The target is the HTH-type transcriptional regulator SarZ from Holospora curviuscula, or possibly one domain of it: MSDLLFGFDKPEDSPSVPLWQTTMVRQWQIKRVLEPYDISHAHFVIMATLMWFEAHHYDTTQILIVNWSKLDKMTVSKSLRKLVALGCVNRIEHETDTRAKSVSLTEKGKEMVRTLVPIIEGIDNTFFSKASDKEKKVLPKFWRN

The starting binder is a 70-residue minibinder: SFELFIMFQMAFVKLDQLEDLAEEILEKRDDDDGDDDDDDDGEDAIEKLREKAQNLYEMLFEILERFLNQ

The site is largely helical. The binder's first helix lies along a hydrophobic stretch that includes target F44, A48, M51, W52 and V117, and passes a polar cluster of target R26, H41 and D124. Its second helix meets target L19, W20, F128, L139 and W143. Every structure and every effect on binding described here is computed, not measured. Mutations are always in the binder, and each variant is compared with the baseline, the best design so far.

Is I6Y/L26Q/L60Y a gain-of-affinity variant? No, predicted affinity falls. No reliable pose emerges, so only the old contacts can guide us. Binder I6 rests against target A48 and W52, where a tyrosine may be too bulky or too polar. Binder L26 has no lasting target contact and L60 only grazes target L19, but changing either could disturb the binder's own fold.

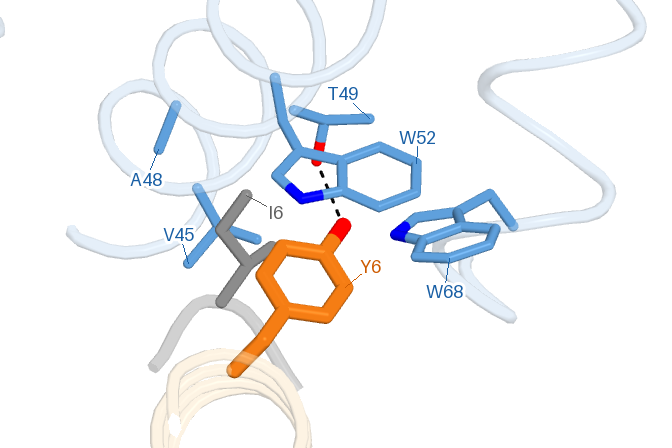
I6Y near target A48, T49, W52 and W68, with the old side chain in gray, the new one in orange and target residues in blue. These views use one predicted model apiece and draw its polar contacts as dashes; the text follows the consensus of the predictions, so the two can differ.

How does F5Q/F61Y look for binding? Poor: predicted binding deteriorates, and the binder cannot be placed with confidence. Binder F5 sits among target F44, V117, I120 and E121, and glutamine would replace its greasy ring with a polar amide. Binder F61, against target L19, K136 and L139, gains only a hydroxyl, chemically the milder change.

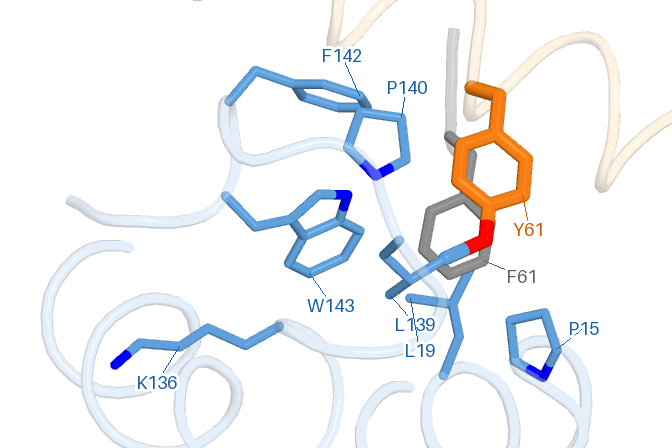
F61Y with target L19, K136, L139 and W143 around it.

Is F61Y/F67Q likely to be harmful to binding? No, it is predicted to be neutral. Binder Y61 keeps target L139 and trades L19 and K136 for P140 and W143, while binder Q67 still leans on target F128, as the phenylalanine did. Since tyrosine can be accommodated at 61, F5Q becomes the likelier cause of the previous loss.

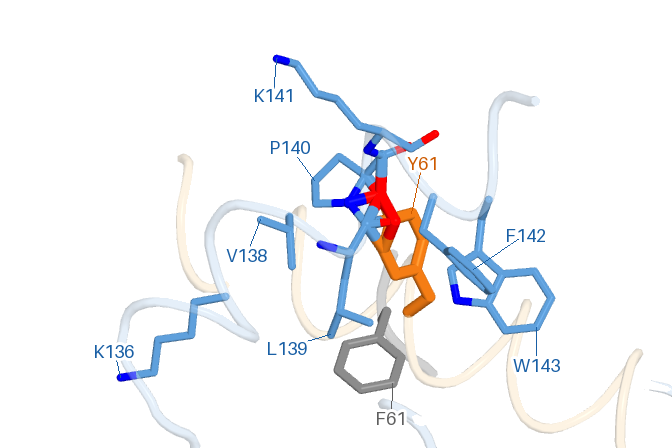
F61Y beside target L139, P140 and W143.

Could L15S/Q54V weaken the interaction with the target? Yes, it likely does, and the modelled pose becomes uncertain. In the baseline, binder L15 touches target T23 and binder Q54 touches target W143. Serine offers less surface than leucine, and both new residues are poorer helix formers than those they replace, so packing or helix stability could be at fault.

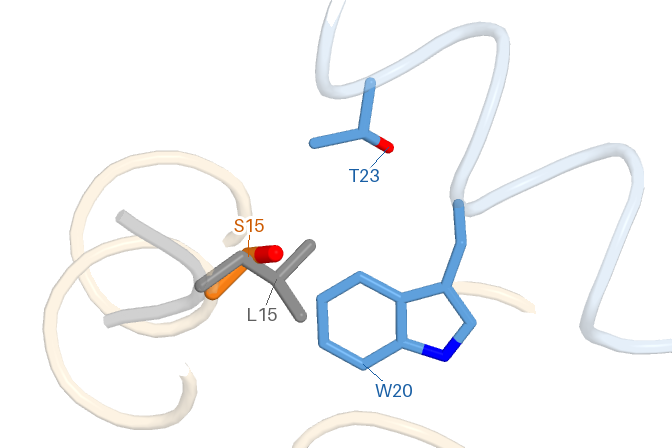
L15S next to target W20 and T23.

Does Q9F/Q17M bring a gain in affinity? No, computed affinity drops, with no dependable pose. Binder Q9 hydrogen-bonds to target R26, H41 and D124. A phenylalanine side chain cannot make those bonds and might leave the polar cluster covered but unsatisfied. Binder Q17 only brushes target D72 and T75, making it the weaker suspect.

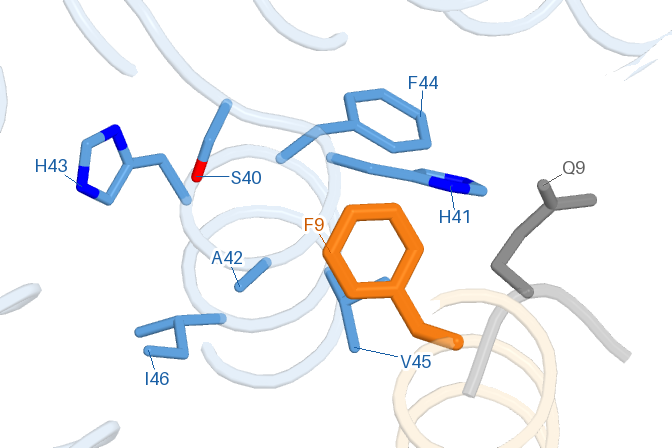
Q9F near target H41, F44 and V45, with the variant laid onto the earlier design's pose.

How does Q9K/F12L look for binding? Unfavorable: binding is predicted to worsen, and the placement is unreliable. Lysine at binder position 9 could pair with target D124, but it would also bring a positive charge toward target R26. Meanwhile, leucine gives up the broad ring with which binder F12 covers target T23, R26, Q27 and F127. Either could contribute.

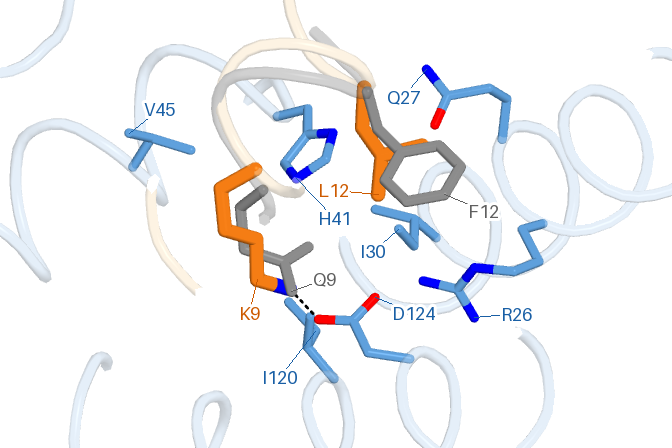
F12L and Q9K among target R26, Q27, H41 and D124.

Is F5N/F8L/F61T likely to harm binding? Yes, the prediction is harmful, and no convincing pose is found. Aromatic rings disappear from binder F5 by target F44 and V117, from binder F8 by target D124 and F128, and from binder F61 by target L19 and L139. The smaller replacements probably leave these surfaces poorly covered, though their shares cannot be separated.

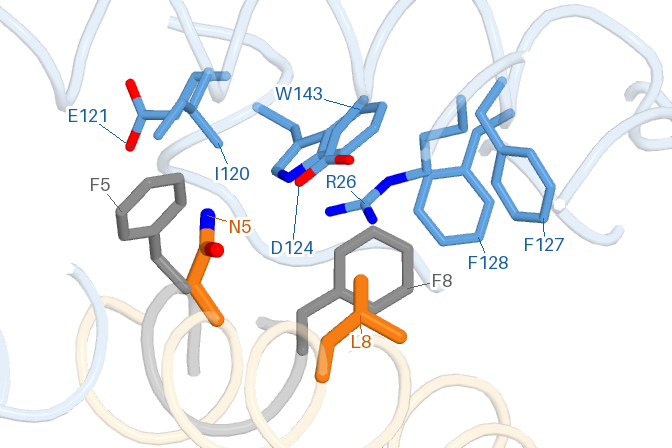
F5N and F8L with target I120, E121, D124 and F128.

Could L49M/Q54L/Y57W weaken the interaction? Unlikely; it is expected to stay similar. Binder W57 keeps the tyrosine's contacts with target L19 and W20 but loses target F6 and W143. Binder L54 meets target F8 in place of W143, and position 49 stays clear of the target. Elsewhere, binder D16 reaches target Q27 while binder L68 leaves target K136. The gains and losses appear to cancel.

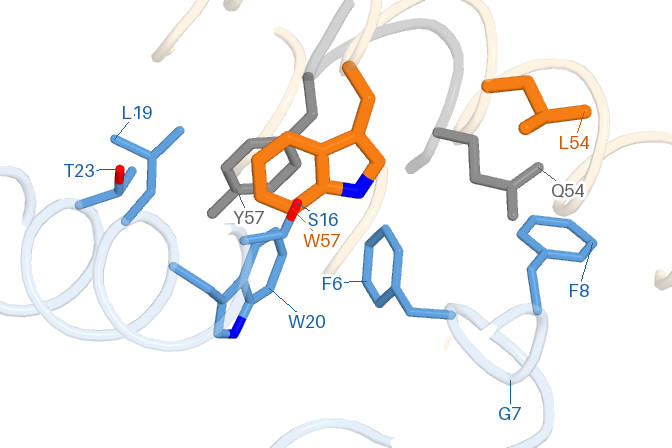
Y57W and Q54L near target F6, F8, L19 and W20.

Is R29F/R50M a gain-of-affinity variant? No, predicted affinity is about unchanged. Neither binder position holds a steady contact with the target, before or after. The pose shifts, but the added hydrophobic side chains find no partner, which may be why they bring no benefit.

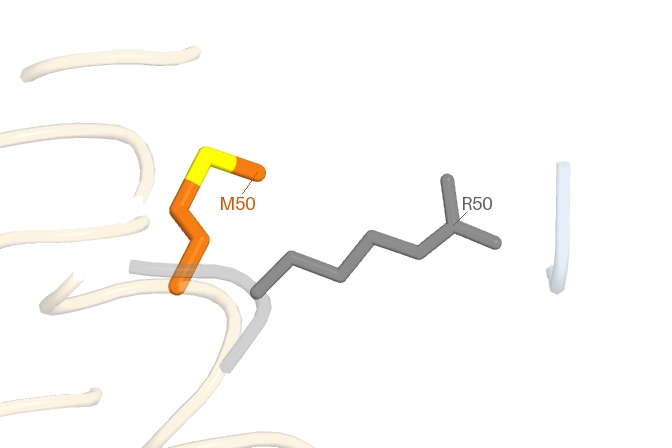
R50M, with the old binder laid onto the new pose and no target residue close enough to draw.

How does F12W/A53V/F61M look for binding? Unremarkable, with computed binding much the same. Binder W12 still covers target T23, R26 and Q27, exchanging F127 for H41, so this spot seems to have room for a larger ring. Binder V53 settles against target L5, which alanine scarcely reached, and binder M10 picks up target V45. Against that, binder M61 retains only target L19.

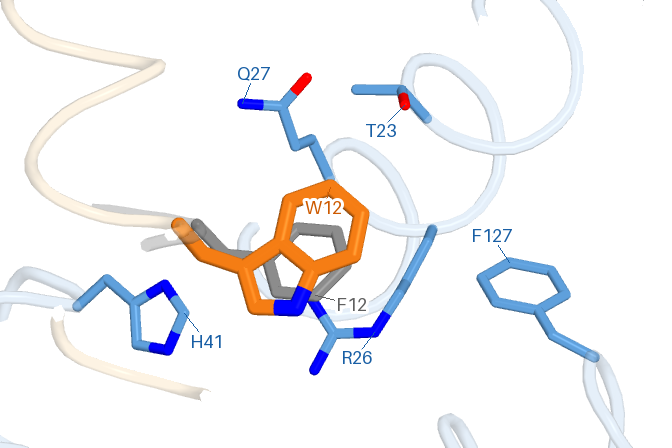
F12W among target T23, R26, Q27, H41 and F127.

Is F2E/F5Y/I6V likely to be harmful to binding? Yes, harm is predicted, and the pose is left in doubt. Binder F2 lies on target A48, M51, W52 and V117, a nonpolar patch ill suited to a charged glutamate. F5Y adds a hydroxyl in mostly greasy surroundings, and I6V shortens the side chain facing target A48 and W52. Any of these could loosen the start of the first helix.

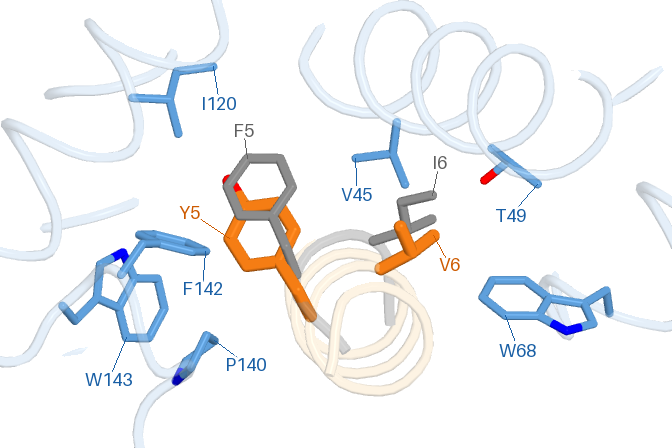
F5Y and I6V with target V45, T49, W68 and I120.

Could F5G/Q9G/Y57L weaken the interaction with the target? Yes, weakening is predicted, with no trustworthy pose. Glycines remove both the hydrophobic packing of binder F5 and the hydrogen bonds of binder Q9, and they tend to destabilize a helix. Leucine at binder position 57 also loses the ring that spans target F6, L19, W20 and W143.

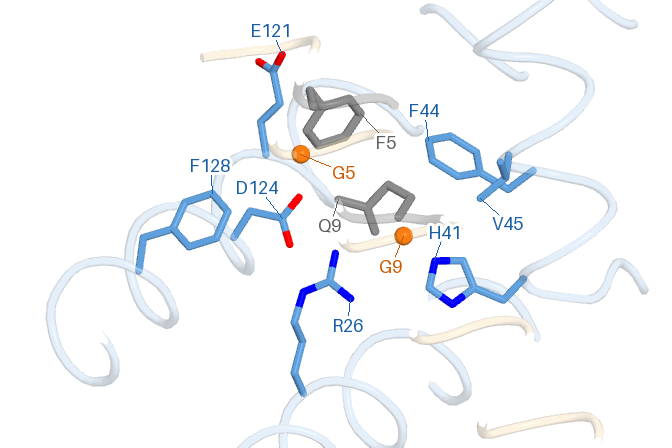
F5G and Q9G facing target R26, H41, F44 and D124.

Does I6H/Q54Y give a gain in affinity? No, modelled affinity decreases, and the binder's placement is uncertain. Histidine puts a polar ring where binder I6 meets target A48 and W52, and tyrosine adds bulk where binder Q54 meets target W143. Every variant that replaces I6 has fared worse, suggesting a close fit there, but each carries other mutations too.

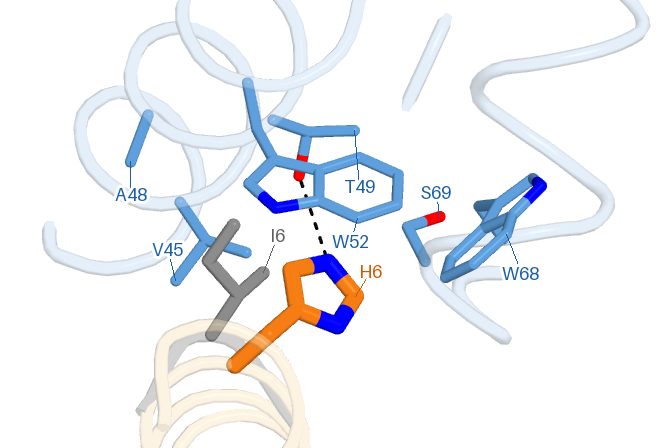
I6H near target A48, T49, W52 and W68.

How does Q9E/E65K look for binding? Promising: predicted binding improves, and this variant becomes the baseline. Binder E9 forms a salt bridge with target R26, keeps the hydrogen bond to H41 and touches I120. Glutamate preserves glutamine's shape while complementing the arginine, which phenylalanine, lysine and glycine cannot do. That plausibly outweighs the like charge of nearby target D124.

Binder K65 has no steady target contact, whereas E65 skimmed target K136 and P140. The pose also shifts: binder M10 gains target V45 and L71, binder V13 and L68 lose contacts, and binder K14 moves its hydrogen bond from the backbone of target K70 to that of S69. The salt bridge is therefore a likely explanation, though not an isolated one.

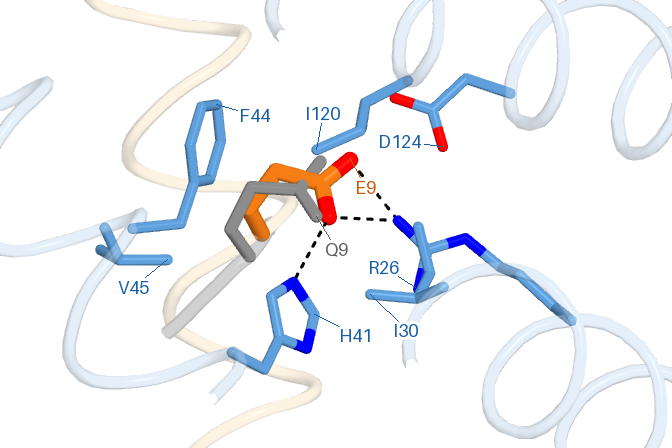
Q9E with target R26, H41, I120 and D124.

Is E19Q/M59E likely to be harmful to binding? No, it is predicted to be beneficial, and both mutations join the baseline. Binder E19 touched only target M1. Q19 hydrogen-bonds to that residue's backbone and lies against target L4, L5 and W20, perhaps because a neutral amide sits more comfortably than a charge beside nonpolar groups. Binder position 59 remains away from the target, while binder K65 now reaches target W143.

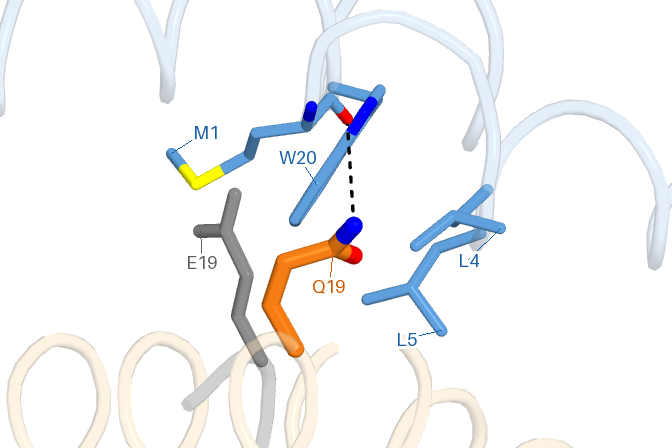
E19Q beside target M1, L4, L5 and W20.

Could M7K/L60I/E62D weaken the interaction? Unlikely; the prediction is that they strengthen it, so all three enter the baseline. Binder M7 hardly reached target W68, but K7 rests on it and hydrogen-bonds to its backbone. Lysine suits such a spot, with a hydrocarbon stem for packing and an amine for a backbone carbonyl. Binder E3 also regains target W68. Binder I60 merely grazes target F127 and D62 has no steady contact, so M7K is the most visible, though unproven, contributor.

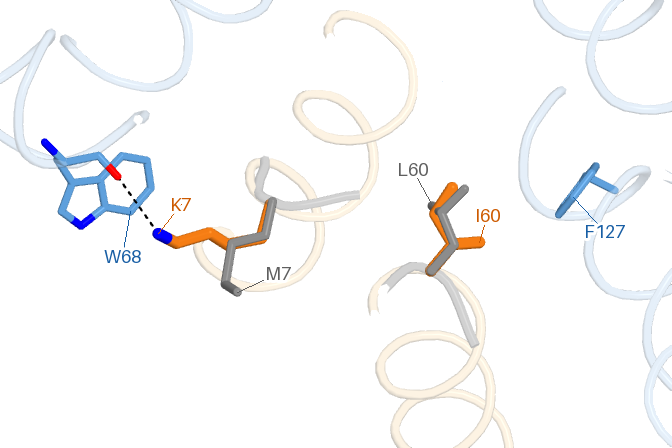
M7K and L60I with target W68 and F127.

Is L18F/Y57R a gain-of-affinity variant? No, it reduces predicted affinity and is not kept. In this baseline, binder Y57 lies against target F6, L19 and W143 and hydrogen-bonds to target T23. R57 keeps only the F6 contact, suggesting that a flexible, charged side chain is a poor stand-in for a ring here. Binder position 18 just brushes target L5 with either residue.

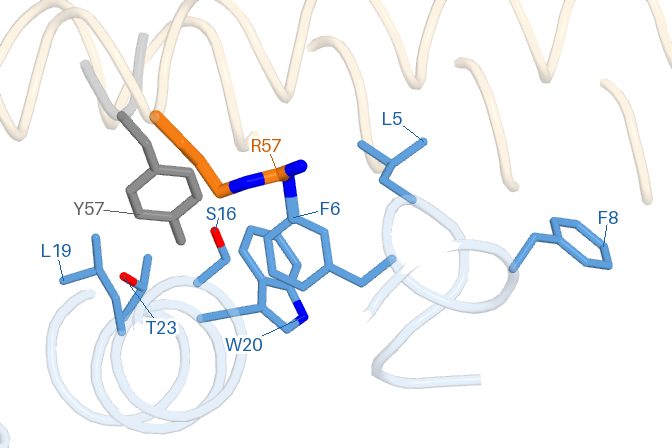
Y57R among target F6, L19, W20 and T23.

How does E43R/E47A look for binding? Neutral, with predicted binding essentially unchanged, so the baseline stays. Neither binder position engages the target in either form, and removing these negative charges has no evident effect.

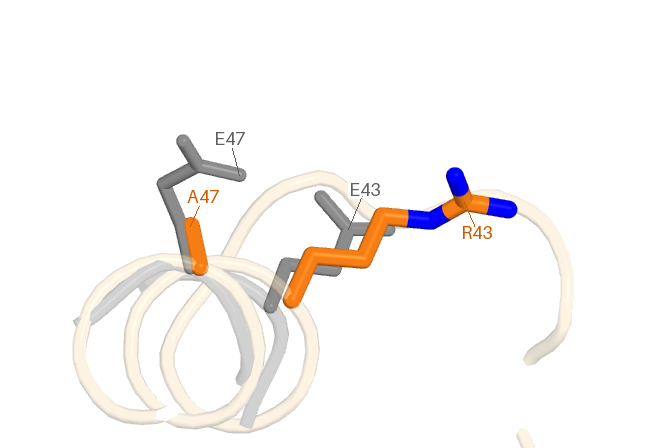
E43R and E47A, with the old binder laid onto the new pose and no target residue near enough to draw.

The best design overall carries M7K/Q9E/E19Q/M59E/L60I/E62D/E65K: SFELFIKFEMAFVKLDQLQDLAEEILEKRDDDDGDDDDDDDGEDAIEKLREKAQNLYEEIFDILKRFLNQ

It is predicted to bind far better than the starting binder, and its modelled interface is confident. In that model, binder D16 also forms a salt bridge with target K31, and binder Q17 hydrogen-bonds to target T75. Binder Q19 now rests on target F6, so its earlier contacts around the target's N-terminus should be read cautiously.

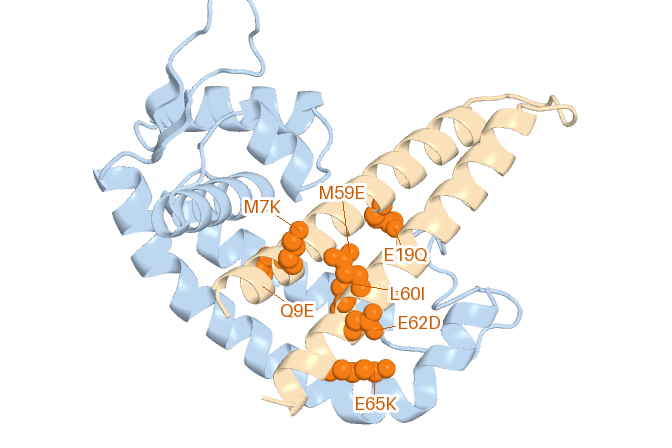
The final complex, with the target in pale blue, the binder in pale orange and side chains that differ from the start as orange spheres.

For this target, the predictions favor a hydrophobic face on the binder's first helix: F2 and I6 against target A48 and W52, F5 against target F44, V117 and I120, and F8 against target F128. They favor a large aromatic at binder position 12, over target T23, R26 and Q27, and another at 57, by target L19. Among the polar positions, they favor glutamate at 9 for target R26 and H41, lysine at 7 for target W68, and neutral glutamine at 19. Binder positions 61 and 67 appear more forgiving.

The predictions argue against polar, charged or smaller replacements at binder positions 2, 5 and 6, against phenylalanine, lysine or glycine at 9, and against giving up the ring at 12 or 57. Variants that change only positions away from the target bring no predicted gain. Because every mutation is tested alongside others, each of these preferences remains an inference.